# Side-chain edits to a nanobody against an Actinomycetota ester cyclase

A surface that mixes carboxylates with hydrocarbon poses a chemical problem: a binder must cover the nonpolar groups without stripping water from charges that it cannot then satisfy. The largely helical site considered here, on an ester cyclase from Actinomycetota, presented such a mixture. All structures and outcomes were computed rather than measured, and real binding may differ.

Target sequence: MLRGYLACGDAGTLDDLGTWLHDDVVVHPSGGGPPYSGVPEAALTWAEAHEGLGSLRHEVHDVVAQRLPDGDDRVVARVRVSGTHDGAFLGLDPTGRPLAVDQGLFARVSQGRITELWEITDTGQALQQLGVVGVDQPLTPGPRPAGQPEPSEPVESPAATPTEPPDL

Starting nanobody (VHH): QVQLVEYGGGSVQAGGYLRLSCVASGSVSRIKFYGWYRQAPGKERELVASIVIGDFIWYADSVKGRFTISRDNAKNTVYLQMNSLKPEDTAVYYCAAKKSHLDPKDYWGQGTQVTVSS

Co-folded model of the target and the binder:
Amino acid sequence: MLRGYLACGDAGTLDDLGTWLHDDVVVHPSGGGPPYSGVPEAALTWAEAHEGLGSLRHEVHDVVAQRLPDGDDRVVARVRVSGTHDGAFLGLDPTGRPLAVDQGLFARVSQGRITELWEITDTGQALQQLGVVGVDQPLTPGPRPAGQPEPSEPVESPAATPTEPPDL
Amino acid sequence: QVQLVEYGGGSVQAGGYLRLSCVASGSVSRIKFYGWYRQAPGKERELVASIVIGDFIWYADSVKGRFTISRDNAKNTVYLQMNSLKPEDTAVYYCAAKKSHLDPKDYWGQGTQVTVSS
């Protein structure tokens, strides 16, 4: 299921997305942006990725599937996303640098089509590889301006558990 | 910064045809999505056809094979050819545009009426 969806998106055969996605699919993008719905919005996301990243590829490594009590399936995948920063991406003009980052995909599947998808992408890995952030400096909270000041002394972080599960 | 104006609405008999145009102006170079929506009286607005940057085209099941979306980049214009019109196609038709899936702002035209008589 997820392999076919990702292969479709990587190939740019976006008129086939309806094979893998329910018409009313809801996608929760990485980075906490608002969810979006429908095959046309998903196609826009793929088209934007291809615009920014040459040779875009999703390599699936681990897949876990679970049948839910209502007959739907939950499918989870560990994915490696790769490409070349050939176009505008992450607010940056193209750098020509290679990118290879980890992604987690969490899908709900009904009757052979994805009805809901969560994308969790390691954006910090991407920013480091593109030369925006050094490995010895933690990212600061919140939005930051274009360009980074030179790194300062590392910020000590408390050992904190992320807060709460998703609410209704 | 993006203005959309629809043209080509009107009244036709069932089985007839109309062609709608949506002319975009302003900062149009970053538009990545165009869609034709319609809203019939008492109904929710629905997407009927869309075109995403590149050549991905999508149609709602209710219009597949009858409607065709196309784009003329030189004129910044998106078309909807509507053939074999049915009374159920009667609605206000809106052009919409989006610069990015992450942009909260959609741009909308004011709409054009399409009326199909039985």

Residues are numbered sequentially along each chain, not by an antibody scheme. In the starting model, the binder's Lys32 and Lys98 formed salt bridges with target glutamates, while its Phe33, Leu47, Val52, Phe56, Trp58 and His101 supplied further packing. Each candidate was made from the running best, initially this design, and compared with it.

## p.Lys32Gln, p.Ile53Val and p.Lys99Phe

Together, p.Lys32Gln (CDR1), p.Ile53Val (CDR2) and p.Lys99Phe (CDR3) were expected to lower affinity sharply. The binder's Lys32 had formed salt bridges with target Glu48 and Glu51, whereas its Ile53 and Lys99 had only grazed the surface. Neutral glutamine cannot form such ion pairs, but the candidate had no reliable pose, and blame could not be assigned to one edit.

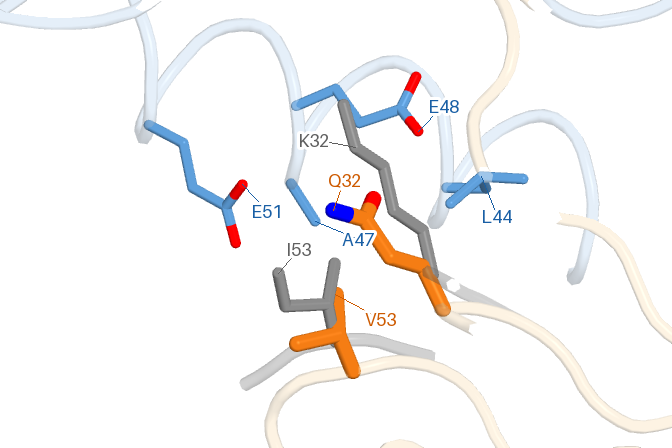
The p.Lys32Gln and p.Ile53Val edits near target Leu44, Ala47, Glu48 and Glu51, with old side chains gray, new ones orange and target residues blue. Here and below, any dashes link polar atoms that lie close in one sampled model; the text follows the consensus of the predictions, so the two can differ.

## p.Phe33Trp, p.Phe56Arg and p.Ser100Ile

Combining p.Phe33Trp (CDR1), p.Phe56Arg (CDR2) and p.Ser100Ile (CDR3) gave a far worse prediction than the running best. Binder Phe33 had rested on target Leu44, Phe56 had covered target Leu14, Asp15 and Ala43, and Ser100 had hydrogen-bonded to target Glu48. No dependable arrangement emerged. Added bulk, a charge on a partly nonpolar patch and a lost hydroxyl were all possible causes.

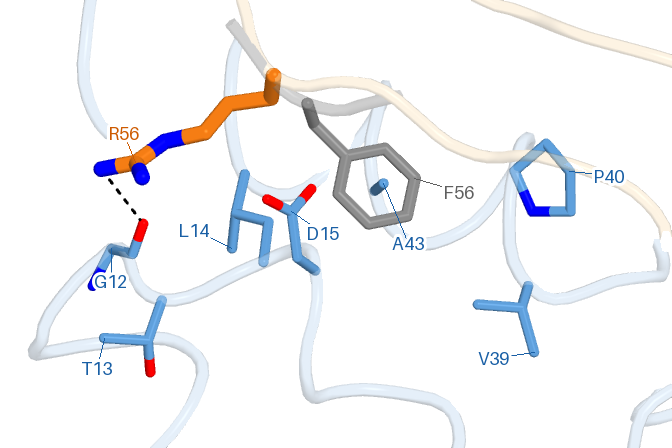
The p.Phe56Arg edit with target Leu14, Asp15, Val39, Pro40 and Ala43.

## p.Lys32His

For predicted binding, p.Lys32His was beneficial. The lysine's salt bridges to target Glu48 and Glu51 gave way to a hydrogen bond with Glu48, against which the histidine also packed. Elsewhere, binder Lys98 lost its packing on target Glu41, and Ser100 its hydrogen bond to target Glu48. These contacts did not readily explain the gain, although they suggested that salt bridges from this position were dispensable. This candidate became the running best.

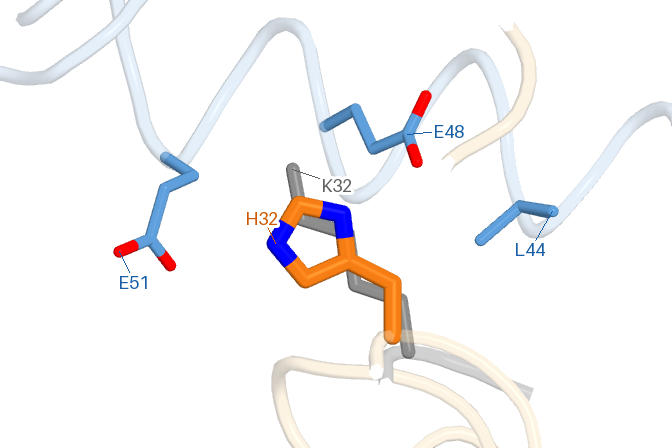
The p.Lys32His edit with target Leu44, Glu48 and Glu51.

## p.His101Leu

The p.His101Leu variant, edited in CDR3, showed reduced binding in the model. Like the histidine, the leucine packed against target Tyr36, Leu44 and Thr45 and made a backbone hydrogen bond to target Glu48. The contacts therefore left the decline unexplained, though the imidazole's flat shape or polarity may have mattered. His101 was retained.

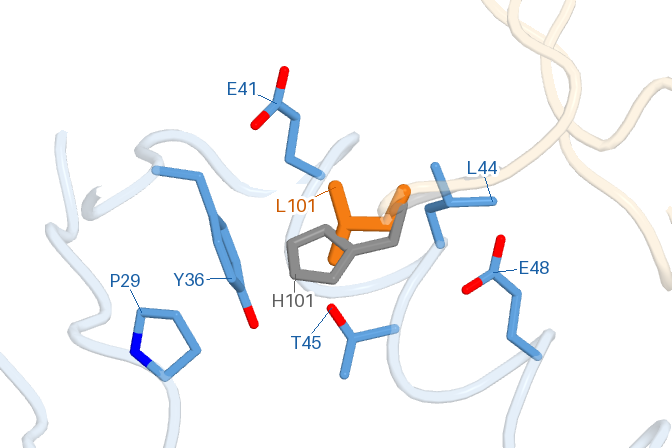
The p.His101Leu edit among target Pro29, Tyr36, Glu41, Leu44, Thr45 and Glu48.

## p.Lys99Phe, p.Ser100His and p.Asp106Ile

Applied jointly to CDR3, p.Lys99Phe, p.Ser100His and p.Asp106Ile yielded a binder predicted to be tighter. Binder His100 packed on target Glu48, which the serine had by then only brushed. Phe99 remained peripheral, and position 106 had no stable contact before or after. The pose shifted, with binder Lys98 gaining a salt bridge to target Glu41 and binder Leu102 meeting target Pro29. Removing an aspartate may also have helped near an acidic surface. No edit could be credited individually, and all three were carried forward.

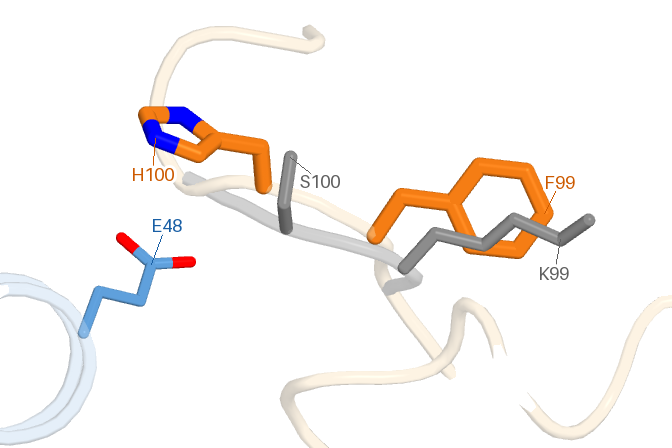
The p.Ser100His and p.Lys99Phe edits beside target Glu48.

## p.His32Arg

Predicted binding of the p.His32Arg variant was impaired. Arginine replaced the histidine's hydrogen bond with salt bridges to target Glu48 and Glu51, but the binder moved. Its Phe33 lost target Leu44, while its Ile53 left target Glu51 for Leu44. In this background, the ion pairs apparently did not repay the rearrangement, and His32 stayed.

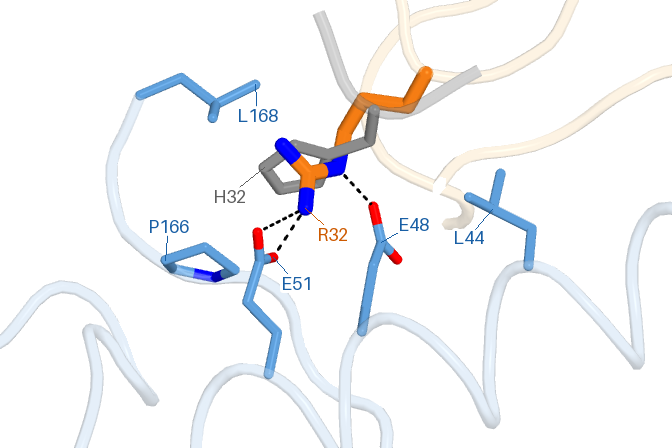
The p.His32Arg edit with target Leu44, Glu48, Glu51, Pro166 and Leu168.

## p.Phe56Gly and p.Leu102Phe

The pair p.Phe56Gly and p.Leu102Phe was expected to reduce affinity greatly. In the running best, binder Phe56 lay against target Gly12, Leu14 and Ala47, and binder Leu102 against target Pro29. The candidate could not be placed with confidence. Glycine removed a broad nonpolar side chain and would make the backbone more flexible, but crowding at position 102 could equally have contributed.

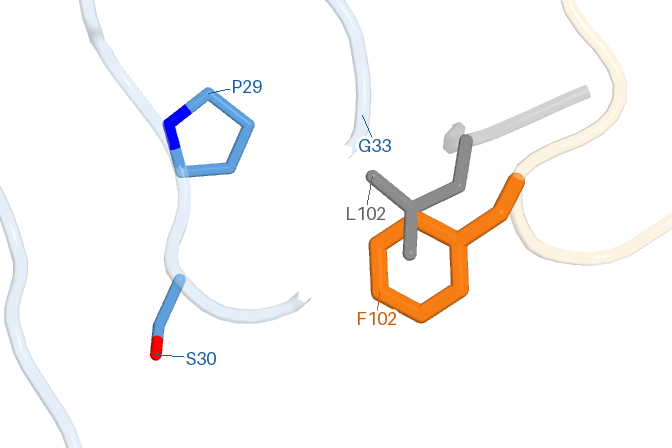
The p.Leu102Phe edit near target Pro29, Ser30 and Gly33, with the variant laid onto the earlier design's pose.

## p.Trp58Met and p.Phe99Lys

With p.Trp58Met (CDR2) and p.Phe99Lys, the computed outcome was much worse than for the running best. Binder Trp58 had packed on target Val39 and Pro40, which methionine only skimmed in a shifted pose, and binder Lys98 gained packing on target Glu41. The restored Lys99 was marginal, as the phenylalanine had been. Loss of the broad indole surface seemed the likelier cause, although the edits were not separated.

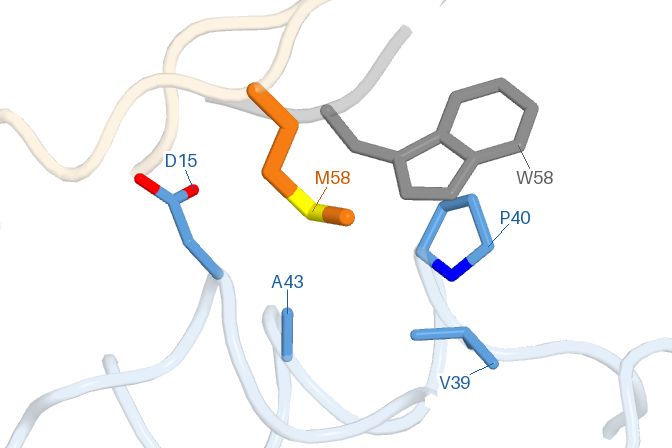
The p.Trp58Met edit with target Asp15, Val39, Pro40 and Ala43.

## p.His101Arg

The p.His101Arg edit was harmful to modelled binding. Arginine kept the packing on target Leu44 and Thr45 and the backbone bond to Glu48, and it added contact with target Glu41 and a hydrogen bond to Thr45. However, the histidine's packing on target Tyr36 and side-chain bond to Glu48 disappeared, as did binder Leu102's contact with target Pro29. Since leucine had also fared worse, the position seemed to favor a compact polar ring over either hydrocarbon or a long cation.

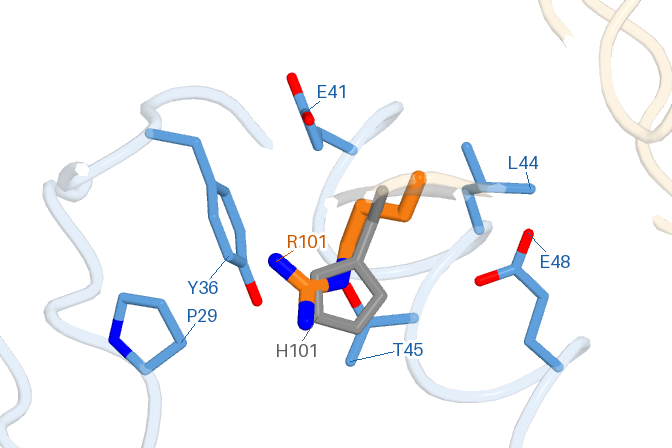
The p.His101Arg edit among target Pro29, Tyr36, Glu41, Leu44, Thr45 and Glu48.

## p.Ile53Glu, p.Phe56Ile and p.Lys98Arg

The variant carrying p.Ile53Glu, p.Phe56Ile and p.Lys98Arg (CDR3) showed greatly reduced predicted binding. Binder Ile53 had lain against target Ala47, Glu48 and Glu51, so a glutamate there risked repulsion. The other edits removed the ring beside target Leu14 and altered the cation paired with target Glu41. Without a credible pose, these effects could not be distinguished.

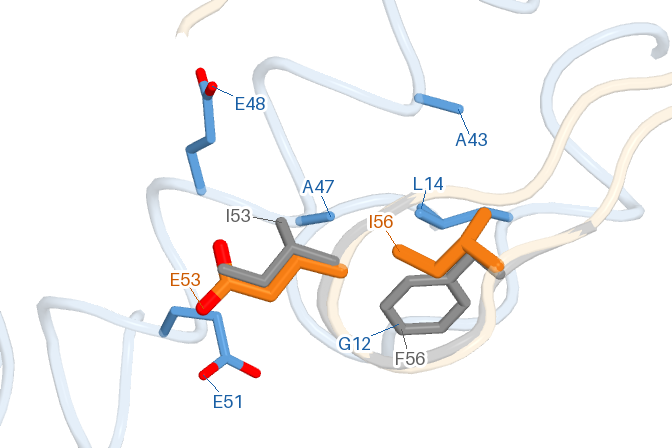
The p.Phe56Ile and p.Ile53Glu edits near target Leu14, Ala47, Glu48 and Glu51, with the variant laid onto the earlier design's pose.

## p.Phe33Ile, p.Gly54Asn and p.Leu102Tyr

Introducing p.Phe33Ile, p.Gly54Asn (CDR2) and p.Leu102Tyr yielded a far looser binder in the prediction. Binder Phe33 and Leu102 had contacted target Leu44 and Pro29 respectively, and binder Gly54 had just reached target Glu51. The model found no convincing placement. Branching near the backbone at position 33, lost loop freedom at 54 or extra bulk at 102 might each have interfered.

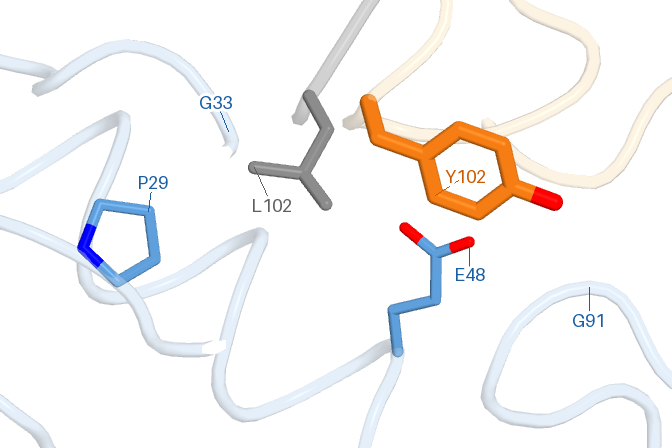
The p.Leu102Tyr edit with target Pro29, Gly33, Glu48 and Gly91.

## p.Ile53Trp

Computed binding of the p.Ile53Trp variant was severely impaired. Tryptophan still touched target Glu48 and Glu51, but the isoleucine's contact with target Ala47 was lost and the pose shifted. This single edit suggested that the large indole could not fit against the helix where the smaller aliphatic side chain had.

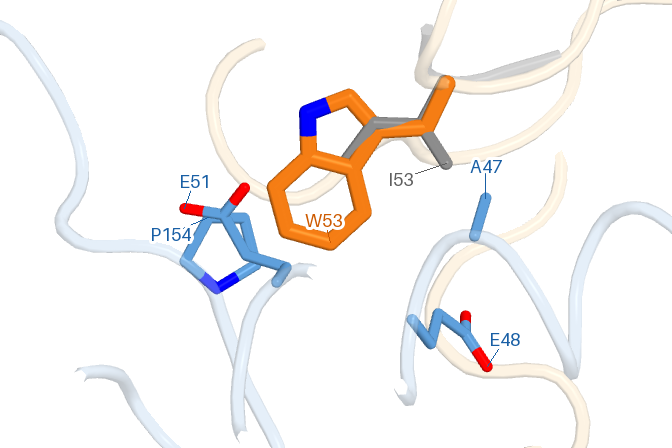
The p.Ile53Trp edit with target Ala47, Glu48, Glu51 and Pro154, with the old binder laid onto the new pose.

## p.Ile57Thr, p.Lys98Gly and p.Leu102Asp

The edits p.Ile57Thr (CDR2), p.Lys98Gly and p.Leu102Asp were expected to lower affinity substantially. Binder Ile57 had been only in glancing contact with target Asp15. The other edits removed the salt bridge to target Glu41 and put a carboxylate where leucine had met target Pro29. No pose was well supported, and the more negative binder may simply have suited this acidic site poorly.

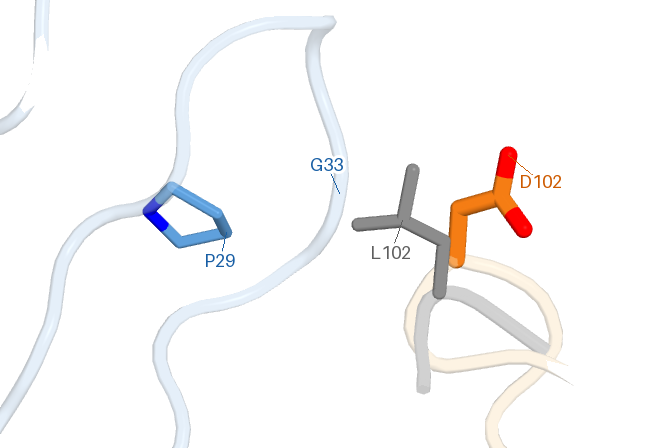
The p.Leu102Asp edit near target Pro29 and Gly33, with the variant laid onto the earlier design's pose.

## p.His32Arg and p.Phe33Leu

Pairing p.His32Arg with p.Phe33Leu gave a better prediction than the running best. Arginine again formed salt bridges with target Glu48 and Glu51, and leucine extended the phenylalanine's contact with target Leu44 to Pro40 and Glu41. As the pose shifted, binder Ser50 and Val52 reached target Pro40, and binder Ile53 moved from target Glu51 to Leu44. Binder Lys98 lost its salt bridge, and His101 its contact with target Tyr36.

Because p.His32Arg alone had been unfavorable in the same background, p.Phe33Leu made the difference, perhaps by letting the binder settle against the helix while arginine reached the glutamates. Leu33 was not tested without Arg32. Both edits were carried forward.

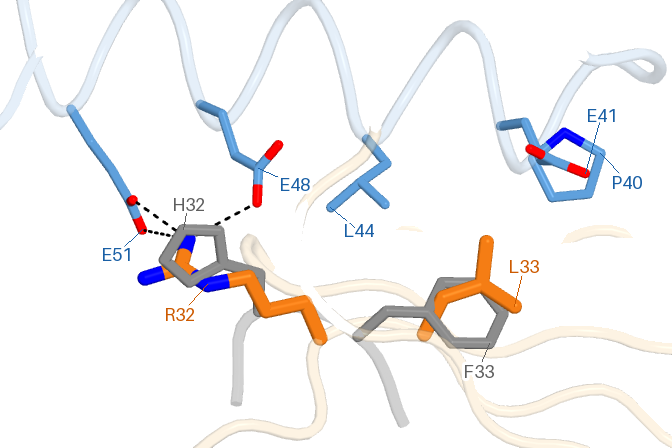
The p.His32Arg and p.Phe33Leu edits with target Pro40, Glu41, Leu44, Glu48 and Glu51.

## p.Arg32Gln and p.Phe56Met

For predicted binding, p.Arg32Gln with p.Phe56Met was very harmful. Binder Arg32 had paired with target Glu48 and Glu51, and binder Phe56 had covered target Leu14, Asp15, Val39 and Ala43. The candidate lacked a trustworthy pose, and losing either the charge or the ring could have been responsible.

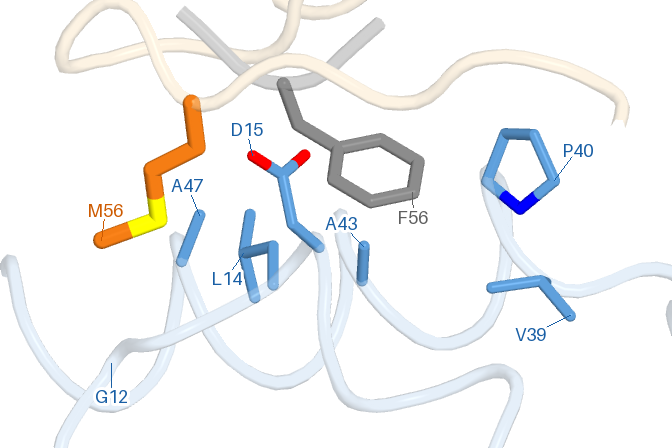
The p.Phe56Met edit with target Leu14, Asp15, Val39, Pro40, Ala43 and Ala47.

## What the target favored

The best design overall carried p.Lys32Arg, p.Phe33Leu, p.Lys99Phe, p.Ser100His and p.Asp106Ile relative to the start. It was predicted to bind far better than the starting nanobody, with a confidently modelled interface.

Final sequence: QVQLVEYGGGSVQAGGYLRLSCVASGSVSRIRLYGWYRQAPGKERELVASIVIGDFIWYADSVKGRFTISRDNAKNTVYLQMNSLKPEDTAVYYCAAKFHHLDPKIYWGQGTQVTVSS

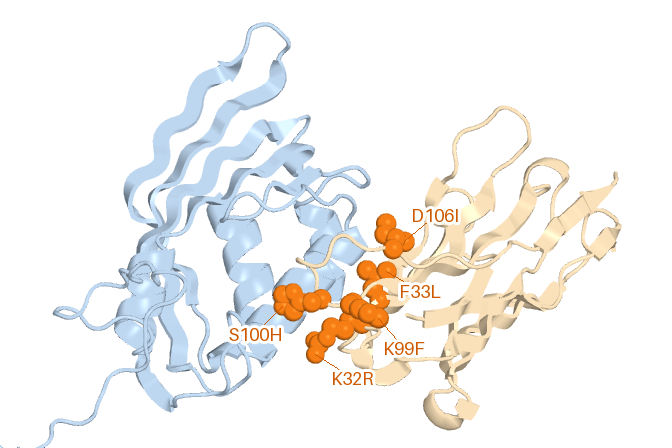
The whole final complex, with the target pale blue, the binder pale orange and side chains that differ from the start shown as orange spheres.

The predictions favored nonpolar coverage of target Pro40 and Leu44, supplied by binder Leu33, Leu47, Val52 and Ile53, with binder Phe56 and Trp58 covering the neighboring patch around target Leu14 and Val39. At target Glu48 they favored hydrogen-bond donors and rings: His101 outperformed both replacements, and His100 packed alongside it. Binder position 32 did well as histidine beside Phe33, or as arginine beside Leu33, so the value of its salt bridges appeared to depend on the adjacent packing. Binder Lys98 stayed against target Glu41, though the ion pair itself was not required. Binder Asp61 remained near target Asp23, a possible repulsion that was never tested.

The predictions argued most directly against tryptophan at binder position 53 and leucine or arginine at 101. They also discouraged replacing Phe56, Trp58 or Leu102, placing glutamine at 32 and adding acidic side chains, although these changes were only seen alongside other edits.